Fitting an antibody to a Microbacterium topoisomerase

A single tryptophan, the only one in the target sequence, sits on a helix at one side of the binding site. The target is DNA topoisomerase (ATP-hydrolyzing) from Microbacterium, possibly just one domain of it, and the binder is an antibody Fv. Every structure and binding effect described here is predicted by computation, not measured.

Target: MTEKQNLQGRRWLLGITLMAAEQASRVLEVCASVEGDDAALNRALCEEFDINPIDAEVVLSLQVRRFTPASIARMRSELAEMERRIELVEEH

Starting design: VH: EVKLQESGGGLVQPGGSLKLSCATSGFTDDFYINYWVRQTPEKRLEWVAYITYDGDRKYYPDTVKGRFTISRDNAKNTLYLQMSRLKSEDTAMYYCARHEPGSNEYYWGQGTTVTVSS VL: DIVLTQSPSSLSASLGDTITITCHASQNVKSWLSWYQQKPGNIPKLLIYKASSLHTGVPSRFSGSGSGTGFTLTISSLQPEDIATYYCQQDRDINLTFGGGTKLEIK

Folding the sequences together gives this model.
């Protein structure tokens, strides 16, 4: 596994985190509407956000402090920096 | 270079137990090593366990539920599979797998063989 | 569990041919369907993810299509190195399942 692949993976996970944080009310509404086990909740998030089950587990593991405007702004900046780093690795 | 290496396989009698381990070398980021998958002698591929990176949630198919337990030790970058009450149909090559975010690729280890036989 | 049924179970074709392999899912998996190639003695390698996205480094003669319950892997201009068993796999559900495999032989 290369440095590029590792950066792309981390960028993807941050992207999922940011998507969920920016849509915190949708995430909570899905959680509140689901009865049953963890698998049912995972499935409901996959349906709502059109993501795979592993990405849905990333959403389900978020701490609510990630939903603050300050955390969202920080994540946006970090994502932009990761995308720049990936672009530099690709050019070389 | 990242390599996944399974260990702990062997020959065991029906009803016996084994504990498999999966360790990485290279990258220190093991958040994505989450699955145990097996390939039977008939070449069928079957998922047997999944664990979230924090270890809080664990998932199993009905064929192994109650008999197999997945766990992880993130300080040691190690994934485990505790297998109990083994049956002959559990005979397989067991792989741990790393999920590659974005591409949905599962990066597989080299495998460890489990043979359940009288 | 979501059952994946591959067809055919084995296939014999000539170099340069175009062949298709199908995968039917027992439930709607949307586009969460991947294709793997397993050459003898090796672990499976990803070819196609999310139904139609080509994995990095995979030749463009491989393509995937479909959504919902019906999926197709197409290999054009068949090459000797394409001798392998091909598997579909769904990850719409955390309970991953695989198709039974399609063994490809070249005449």
């Amino acid at each position: 596994m290369t440095e590029k692949q590792n950066l792309q993976g981390r960028r993807w996970l941050l992207g999922i985190t940011l998507m969920a944080a920016e849509q915190a009310s949708r995430v909570l509404e899905v959680c509140a509407s689901v009865e049953g086990d963890d698998a049912a909740l995972n499935r409901a998030l996959c349906e709502e956000f059109d993501i795979n089950p592993i990405d849905a587990e990333v959403v389900l593991s978020l701490q609510v402090r990630r939903f603050t405007p300050a955390s969202i702004a920080r994540m946006r900046s970090e994502l932009a920096e990761m995308e720049r780093r990936i672009e530099l690795v690709e050019e070389h | 270079e990242v390599k996944l290496q399974e260990s702990g396989g062997g020959l065991v009698q029906p009803g016996g137990s084994l504990k498999l381990s999966c360790a990485t070398s290279g990258f220190t980021d093991d958040f994505y090593i989450n699955y145990w998958v097996r390939q039977t002698p008939e070449k069928r591929l079957e998922w047997v366990a999944y664990i979230t990176y924090d270890g809080d949630r664990k998932y199993y198919p009905d064929t192994v539920k109650g008999r197999f337990t997945i766990s992880r030790d993130n300080a040691k970058n190690t994934l485990y599979l505790q297998m109990s009450r083994l049956k002959s149909e559990d005979t397989a090559m067991y792989y741990c797998a790393r999920h590659e975010p974005g591409s949905n690729e599962y990066y597989w280890g080299q495998g460890t063989t489990v043979t359940v036989s009288s | 569990d979501i059952v994946l049924t591959q067809s055919p179970s084995s296939l014999s074709a000539s170099l340069g041919d175009t062949i298709t392999i199908t995968c039917h899912a027992s439930q709607n998996v949307k586009s969460w369907l991947s294709w793997y190639q397993q050459k003898p003695g090796n672990i499976p390698k990803l070819l196609i993810y999310k139904a139609s996205s080509l994995h990095t480094g995979v030749p463009s003669r491989f393509s995937g299509s479909g959504s919902g319950t019906g999926f197709t892997l197409t290999i054009s201009s068949l090459q000797p190195e394409d001798i392998a068993t091909y598997y579909c796999q769904q990850d719409r559900d955390i309970n991953l399942t695989f198709g039974g495999g399609t063994k490809l032989e070249i005449k």

Numbering is sequential along each chain. Each candidate modifies the running best, initially the starting design, and is compared with it.

Q: What does heavy-chain Y53->S + light-chain R92->E do?

A: It is predicted to destabilize the complex greatly. Heavy-chain Y53 has no steady contact, but light-chain R92, in CDR-L3, forms a salt bridge with target E47 while lying near the like-charged target R43. Glutamate could suit R43 yet repel E47. That cost is only an inference, since the candidate has no reliable pose.

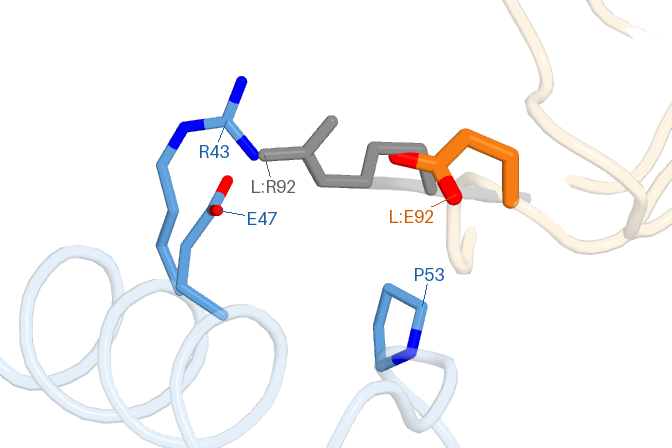
Light-chain R92->E near target R43, E47 and P53, with the old side chain gray, the new one orange and target residues blue. Only one of the repeated predictions is pictured each time, with dashes for its possible hydrogen bonds; some don't hold up in repeat predictions, and the text doesn't count them.

Q: How does heavy-chain N104->P + E105->R fare?

A: The pair is predicted to destabilize the complex. In CDR-H3, N104 hydrogen bonds to target N52, whereas proline, with no polar side chain, only grazes it. Neither residue at 105 makes a steady contact, and heavy-chain V2 loses target M1. The missing hydrogen bond is a plausible cause.

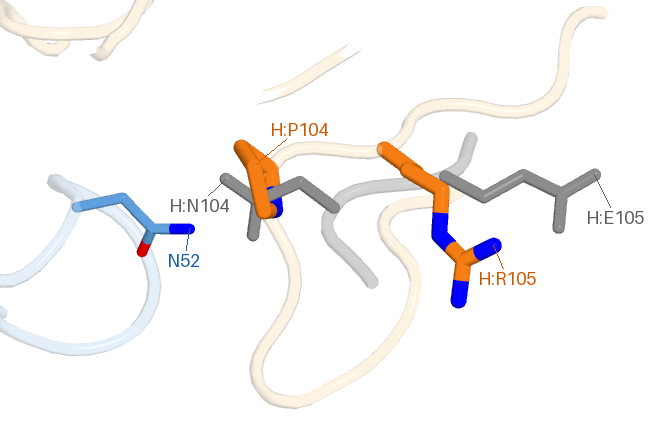
Heavy-chain N104->P + E105->R with target N52.

Q: What about heavy-chain P101->V + light-chain I94->S?

A: A large destabilization is predicted, with no dependable pose. Heavy-chain P101 lies against target G9, W12 and L13, and light-chain I94 against target P53. Valine gives up proline's backbone constraint and serine gives up nonpolar surface, so either could be responsible.

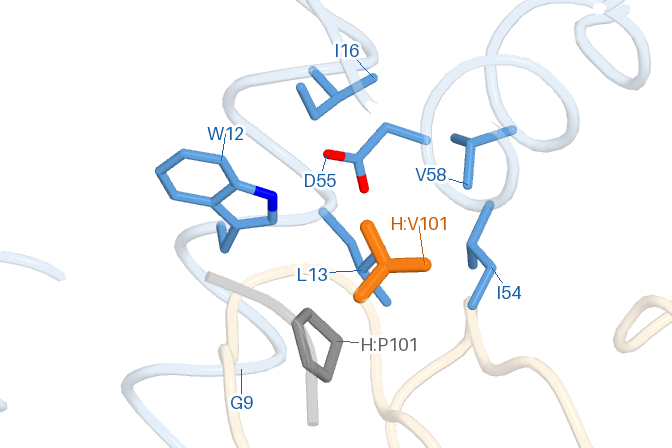
Heavy-chain P101->V, laid onto the earlier pose, near target G9, W12, L13 and I54.

Q: What happens with heavy-chain H99->F + light-chain W32->Y?

A: This too is predicted to destabilize the complex severely. Heavy-chain H99 touches target I54, and light-chain W32, in CDR-L1, covers target I51 and N52. Phenylalanine is bulkier than histidine and tyrosine adds a hydroxyl, but without a trustworthy pose the contacts cannot explain the result.

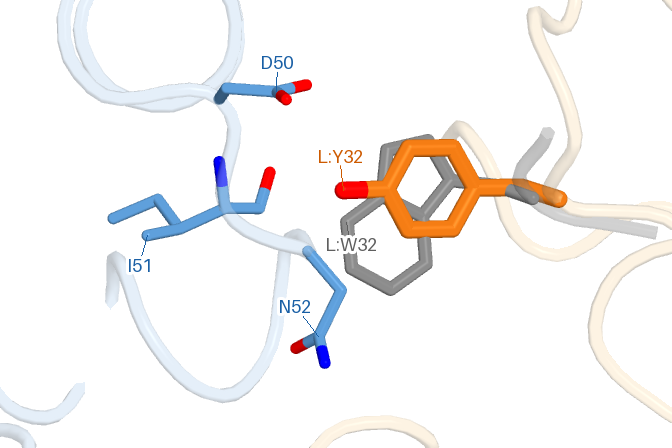
Light-chain W32->Y beside target D50, I51 and N52.

Q: And light-chain K30->Y + R92->N?

A: The predicted complex is far less stable, and its pose is uncertain. Both original residues form salt bridges with target E47. Two neutral replacements leave that acid without either partner, which probably accounts for the loss.

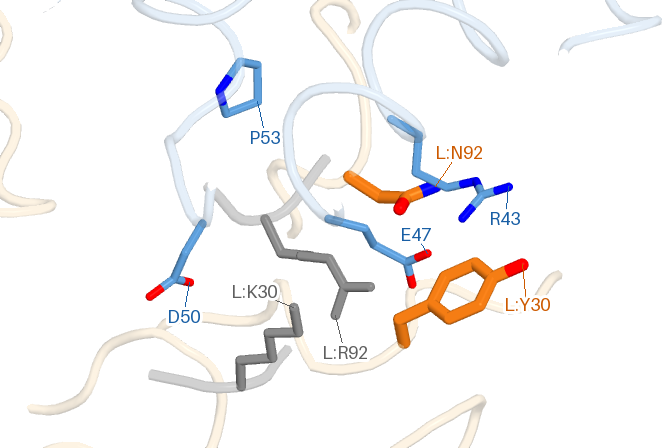
Light-chain K30->Y + R92->N near target R43, E47 and D50.

Q: Where does heavy-chain Y32->V + light-chain R92->E lead?

A: It leads to a large predicted destabilization, with no reliable pose. Heavy-chain Y32, in CDR-H1, rests on target L13, which valine may be too short to reach. A second steep drop involving light-chain E92 casts suspicion on placing an acid by target E47.

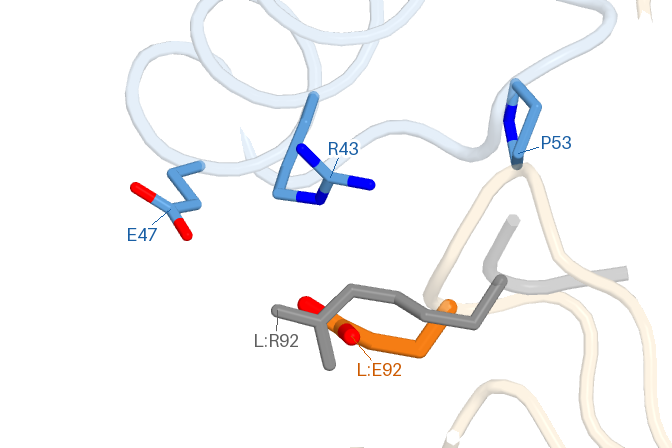
Light-chain R92->E with target R43, E47 and P53.

Q: What comes of heavy-chain R98->F + light-chain R92->W?

A: These are predicted to destabilize the complex. Heavy-chain R98 touches target M1, but phenylalanine finds no steady partner. Light-chain W92 trades the salt bridge for packing against target R43 and E47 and a backbone hydrogen bond to R43. Light-chain I94 gains target N42, while heavy-chain Y32 and Y50 lose target L13 and I54, respectively. The new contacts apparently fall short of covering the losses.

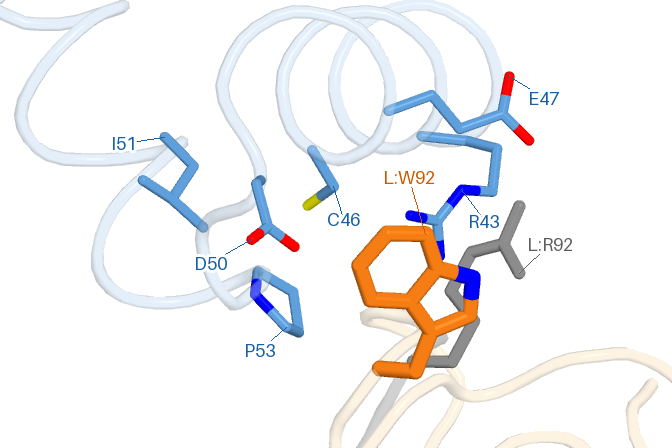
Light-chain R92->W among target R43, C46, E47 and P53.

Q: What is the effect of heavy-chain Y50->I + G102->A?

A: Predicted stability is essentially unchanged, so neither is kept. In CDR-H2, Y50 lies against target I54 and E57, while isoleucine makes no steady contact. G102 skims target W12, and alanine also brushes target N6, G9 and R10. The pose shifts: heavy-chain F31 gains target E57 and V58, and heavy-chain R57 gains target L60. Heavy-chain V2 and R98 lose target M1, and heavy-chain Y32 loses target L13. The gains and losses seem to cancel.

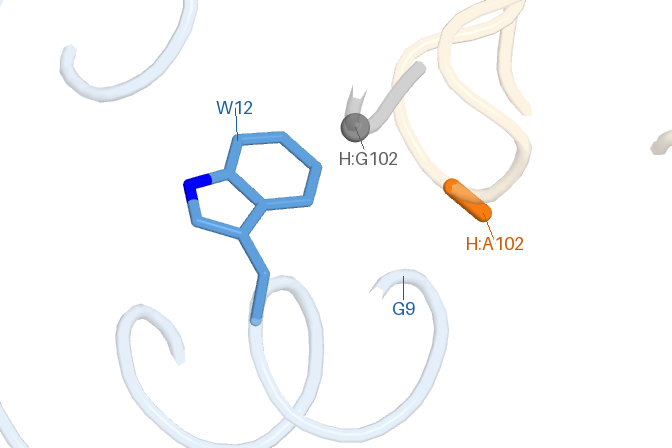
Heavy-chain G102->A near target G9 and W12, with the old binder laid onto the new pose.

Q: How about heavy-chain Y32->I + G102->A?

A: The complex is predicted to be about as stable as before, and the starting design remains the running best. Isoleucine drops the tyrosine's contact with target L13, while alanine settles against target Q8, G9 and W12. In a shifted pose, heavy-chain F31 takes over L13, and heavy-chain I33 and P101 reach target I54. P101 leaves G9, and heavy-chain V2 and R98 leave target M1. Neighbors can apparently make up for Y32.

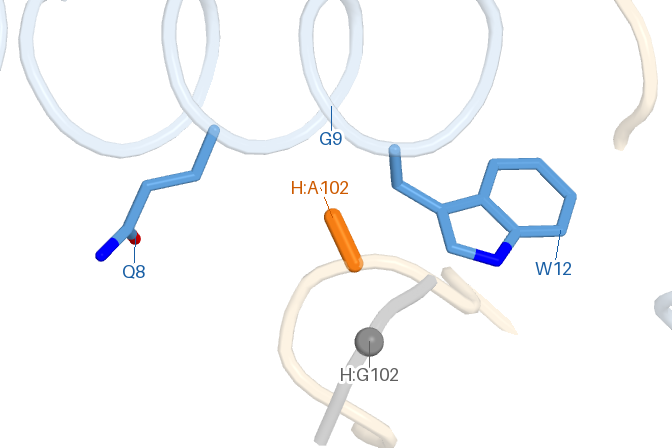
Heavy-chain G102->A with target Q8, G9 and W12.

Q: What does heavy-chain T52->E + Y59->V bring?

A: It is predicted to destabilize the complex sharply, leaving no credible pose. Both CDR-H2 residues touch target E57, and Y59 also hydrogen bonds to it and lies against target D38 and A39. Valine cannot make that bond, and glutamate would put one negative charge beside another.

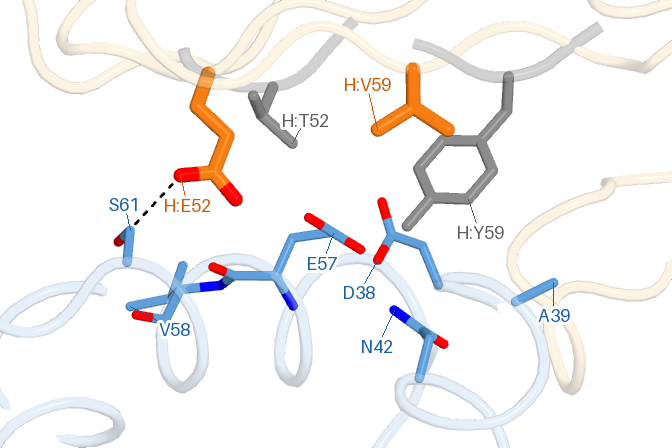
Heavy-chain T52->E + Y59->V near target D38, A39 and E57.

Q: What follows from heavy-chain F27->L + light-chain R92->D?

A: Predicted stability falls a long way, and the pose is unresolved. Heavy-chain F27 touches target M1 and T2, where leucine would offer less surface. Light-chain D92 would put an acid by target E47. Every candidate that removes light-chain R92 has fared worse, suggesting it matters, though each carries another replacement.

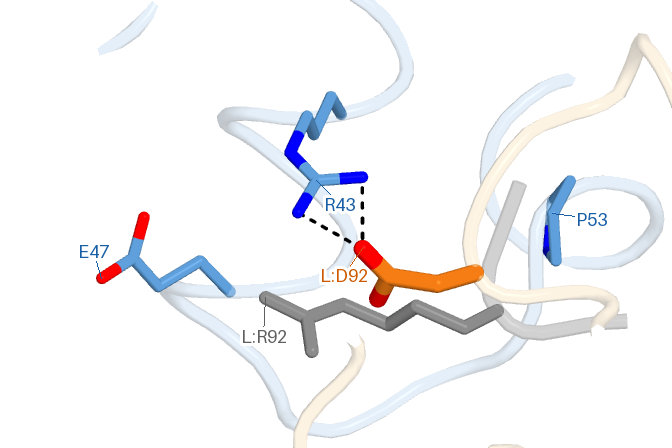
Light-chain R92->D beside target R43, E47 and P53.

Q: How does heavy-chain Y50->R + S103->D turn out?

A: The pair is predicted to stabilize the complex and becomes the running best. Arginine gives up the tyrosine's contacts with target I54 and E57 and only grazes target P53. Aspartate touches target Q5, where serine had no steady partner. The pose shifts, bringing heavy-chain F31 onto target E57 and V58 and heavy-chain I33 onto I54, while heavy-chain V2 and R98 lose target M1 and heavy-chain Y32 loses target L13. The new seating may help, but similar shifts earlier brought no gain, so the contacts explain this only partly.

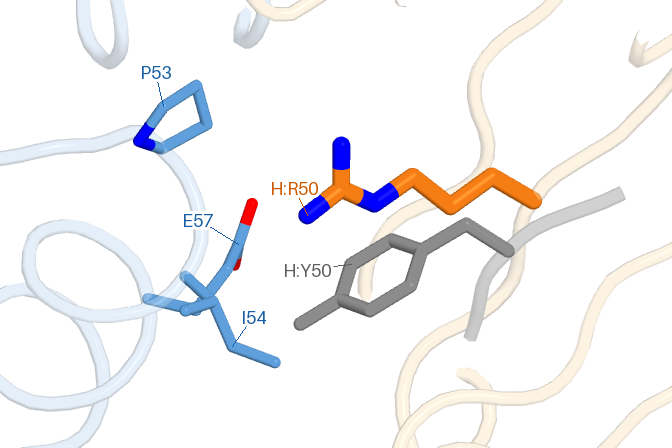
Heavy-chain Y50->R near target P53, I54 and E57.

Q: What does heavy-chain F31->I + light-chain D93->N do from here?

A: It is predicted to destabilize the complex and is set aside. Heavy-chain I31 keeps target V58 but loses the ring's contact with target E57. Light-chain D93 forms a salt bridge with target R43, whereas neutral asparagine merely brushes target P53. Light-chain R92 also loses its salt bridge to target D50, and heavy-chain R57 and D103 lose target L60 and Q5, respectively. Both packing and charge pairing may contribute.

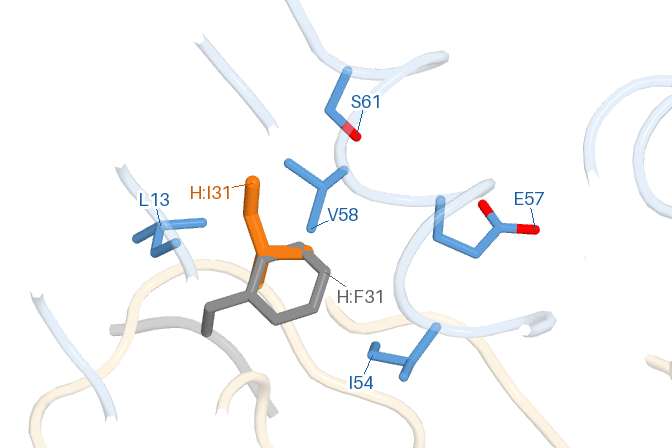
Heavy-chain F31->I with target L13, E57 and V58.

Q: What about heavy-chain H99->M + light-chain W32->F?

A: Together they are predicted to stabilize the complex, and both join the running best. Methionine still touches target I54, and phenylalanine still covers target I51 and N52. Heavy-chain I33 gains target E57, heavy-chain Y107 gains target M1, and light-chain K30 gains target D50. Heavy-chain P101 loses target W12, heavy-chain D103 loses target Q5, and light-chain R92 loses target C46. A flexible methionine and a ring without a hydroxyl may fit better than the earlier phenylalanine and tyrosine, although the surrounding design also differs.

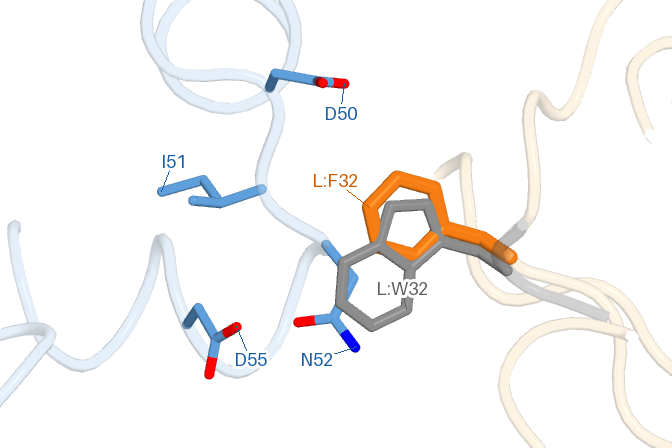
Light-chain W32->F beside target D50, I51, N52 and D55.

Q: What happens with heavy-chain E105->R + light-chain H55->Y?

A: The prediction is a more stable complex, and both are carried forward. Heavy-chain R105 reaches target M1 and Q5, where glutamate had no steady contact. In CDR-L2, light-chain Y55 hydrogen bonds to Q5, which histidine only skimmed. Longer reach may help both. R105 found no partner earlier alongside heavy-chain P104, so its contacts seem to depend on context.

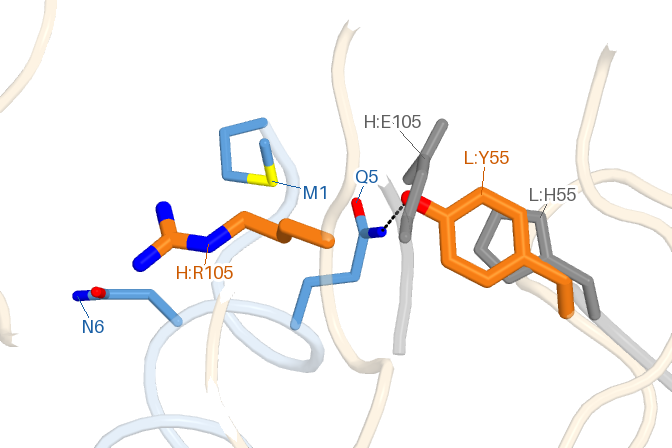
Heavy-chain E105->R + light-chain H55->Y with target M1, Q5 and N6.

That candidate is the overall best, with a confidently modelled interface and far greater predicted stability than the start. It carries heavy-chain Y50->R + H99->M + S103->D + E105->R and light-chain W32->F + H55->Y. These arrived in pairs, so none earns credit alone.

Final design: VH: EVKLQESGGGLVQPGGSLKLSCATSGFTDDFYINYWVRQTPEKRLEWVARITYDGDRKYYPDTVKGRFTISRDNAKNTLYLQMSRLKSEDTAMYYCARMEPGDNRYYWGQGTTVTVSS VL: DIVLTQSPSSLSASLGDTITITCHASQNVKSFLSWYQQKPGNIPKLLIYKASSLYTGVPSRFSGSGSGTGFTLTISSLQPEDIATYYCQQDRDINLTFGGGTKLEIK

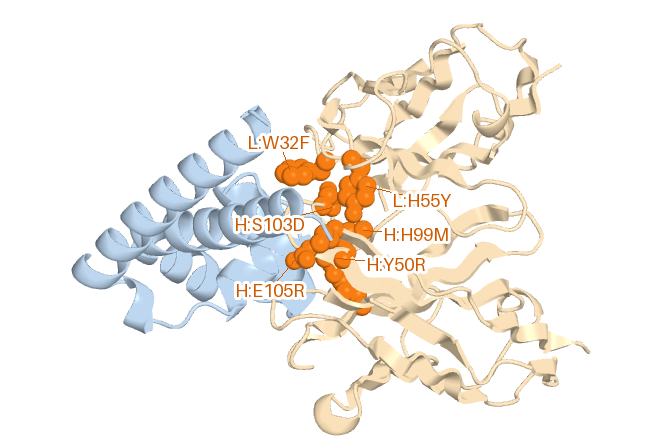
The final complex, with the target pale blue, the binder pale orange and the side chains that differ from the start as orange spheres.

For this target, the predictions favor nonpolar cover over I54 and V58, supplied by heavy-chain F31, I33 and P101, and a compact ring at light-chain 32 against target I51 and N52. Target E57 pairs with a positive charge and a hydroxyl from heavy-chain R57 and Y59. On the light chain, they favor positive side chains at 30 and 92 for target E47 and D50, an acid at 93 for target R43, and a nonpolar residue at 94. Target M1 and Q5 suit long side chains, with hydrogen bonds to Q5 from heavy-chain N104 and light-chain Y55.

Although no replacement is tested alone, the predictions argue against acids at light-chain 92 or heavy-chain 52, removing the partners of target E47, and giving up heavy-chain Y59, P101 or N104.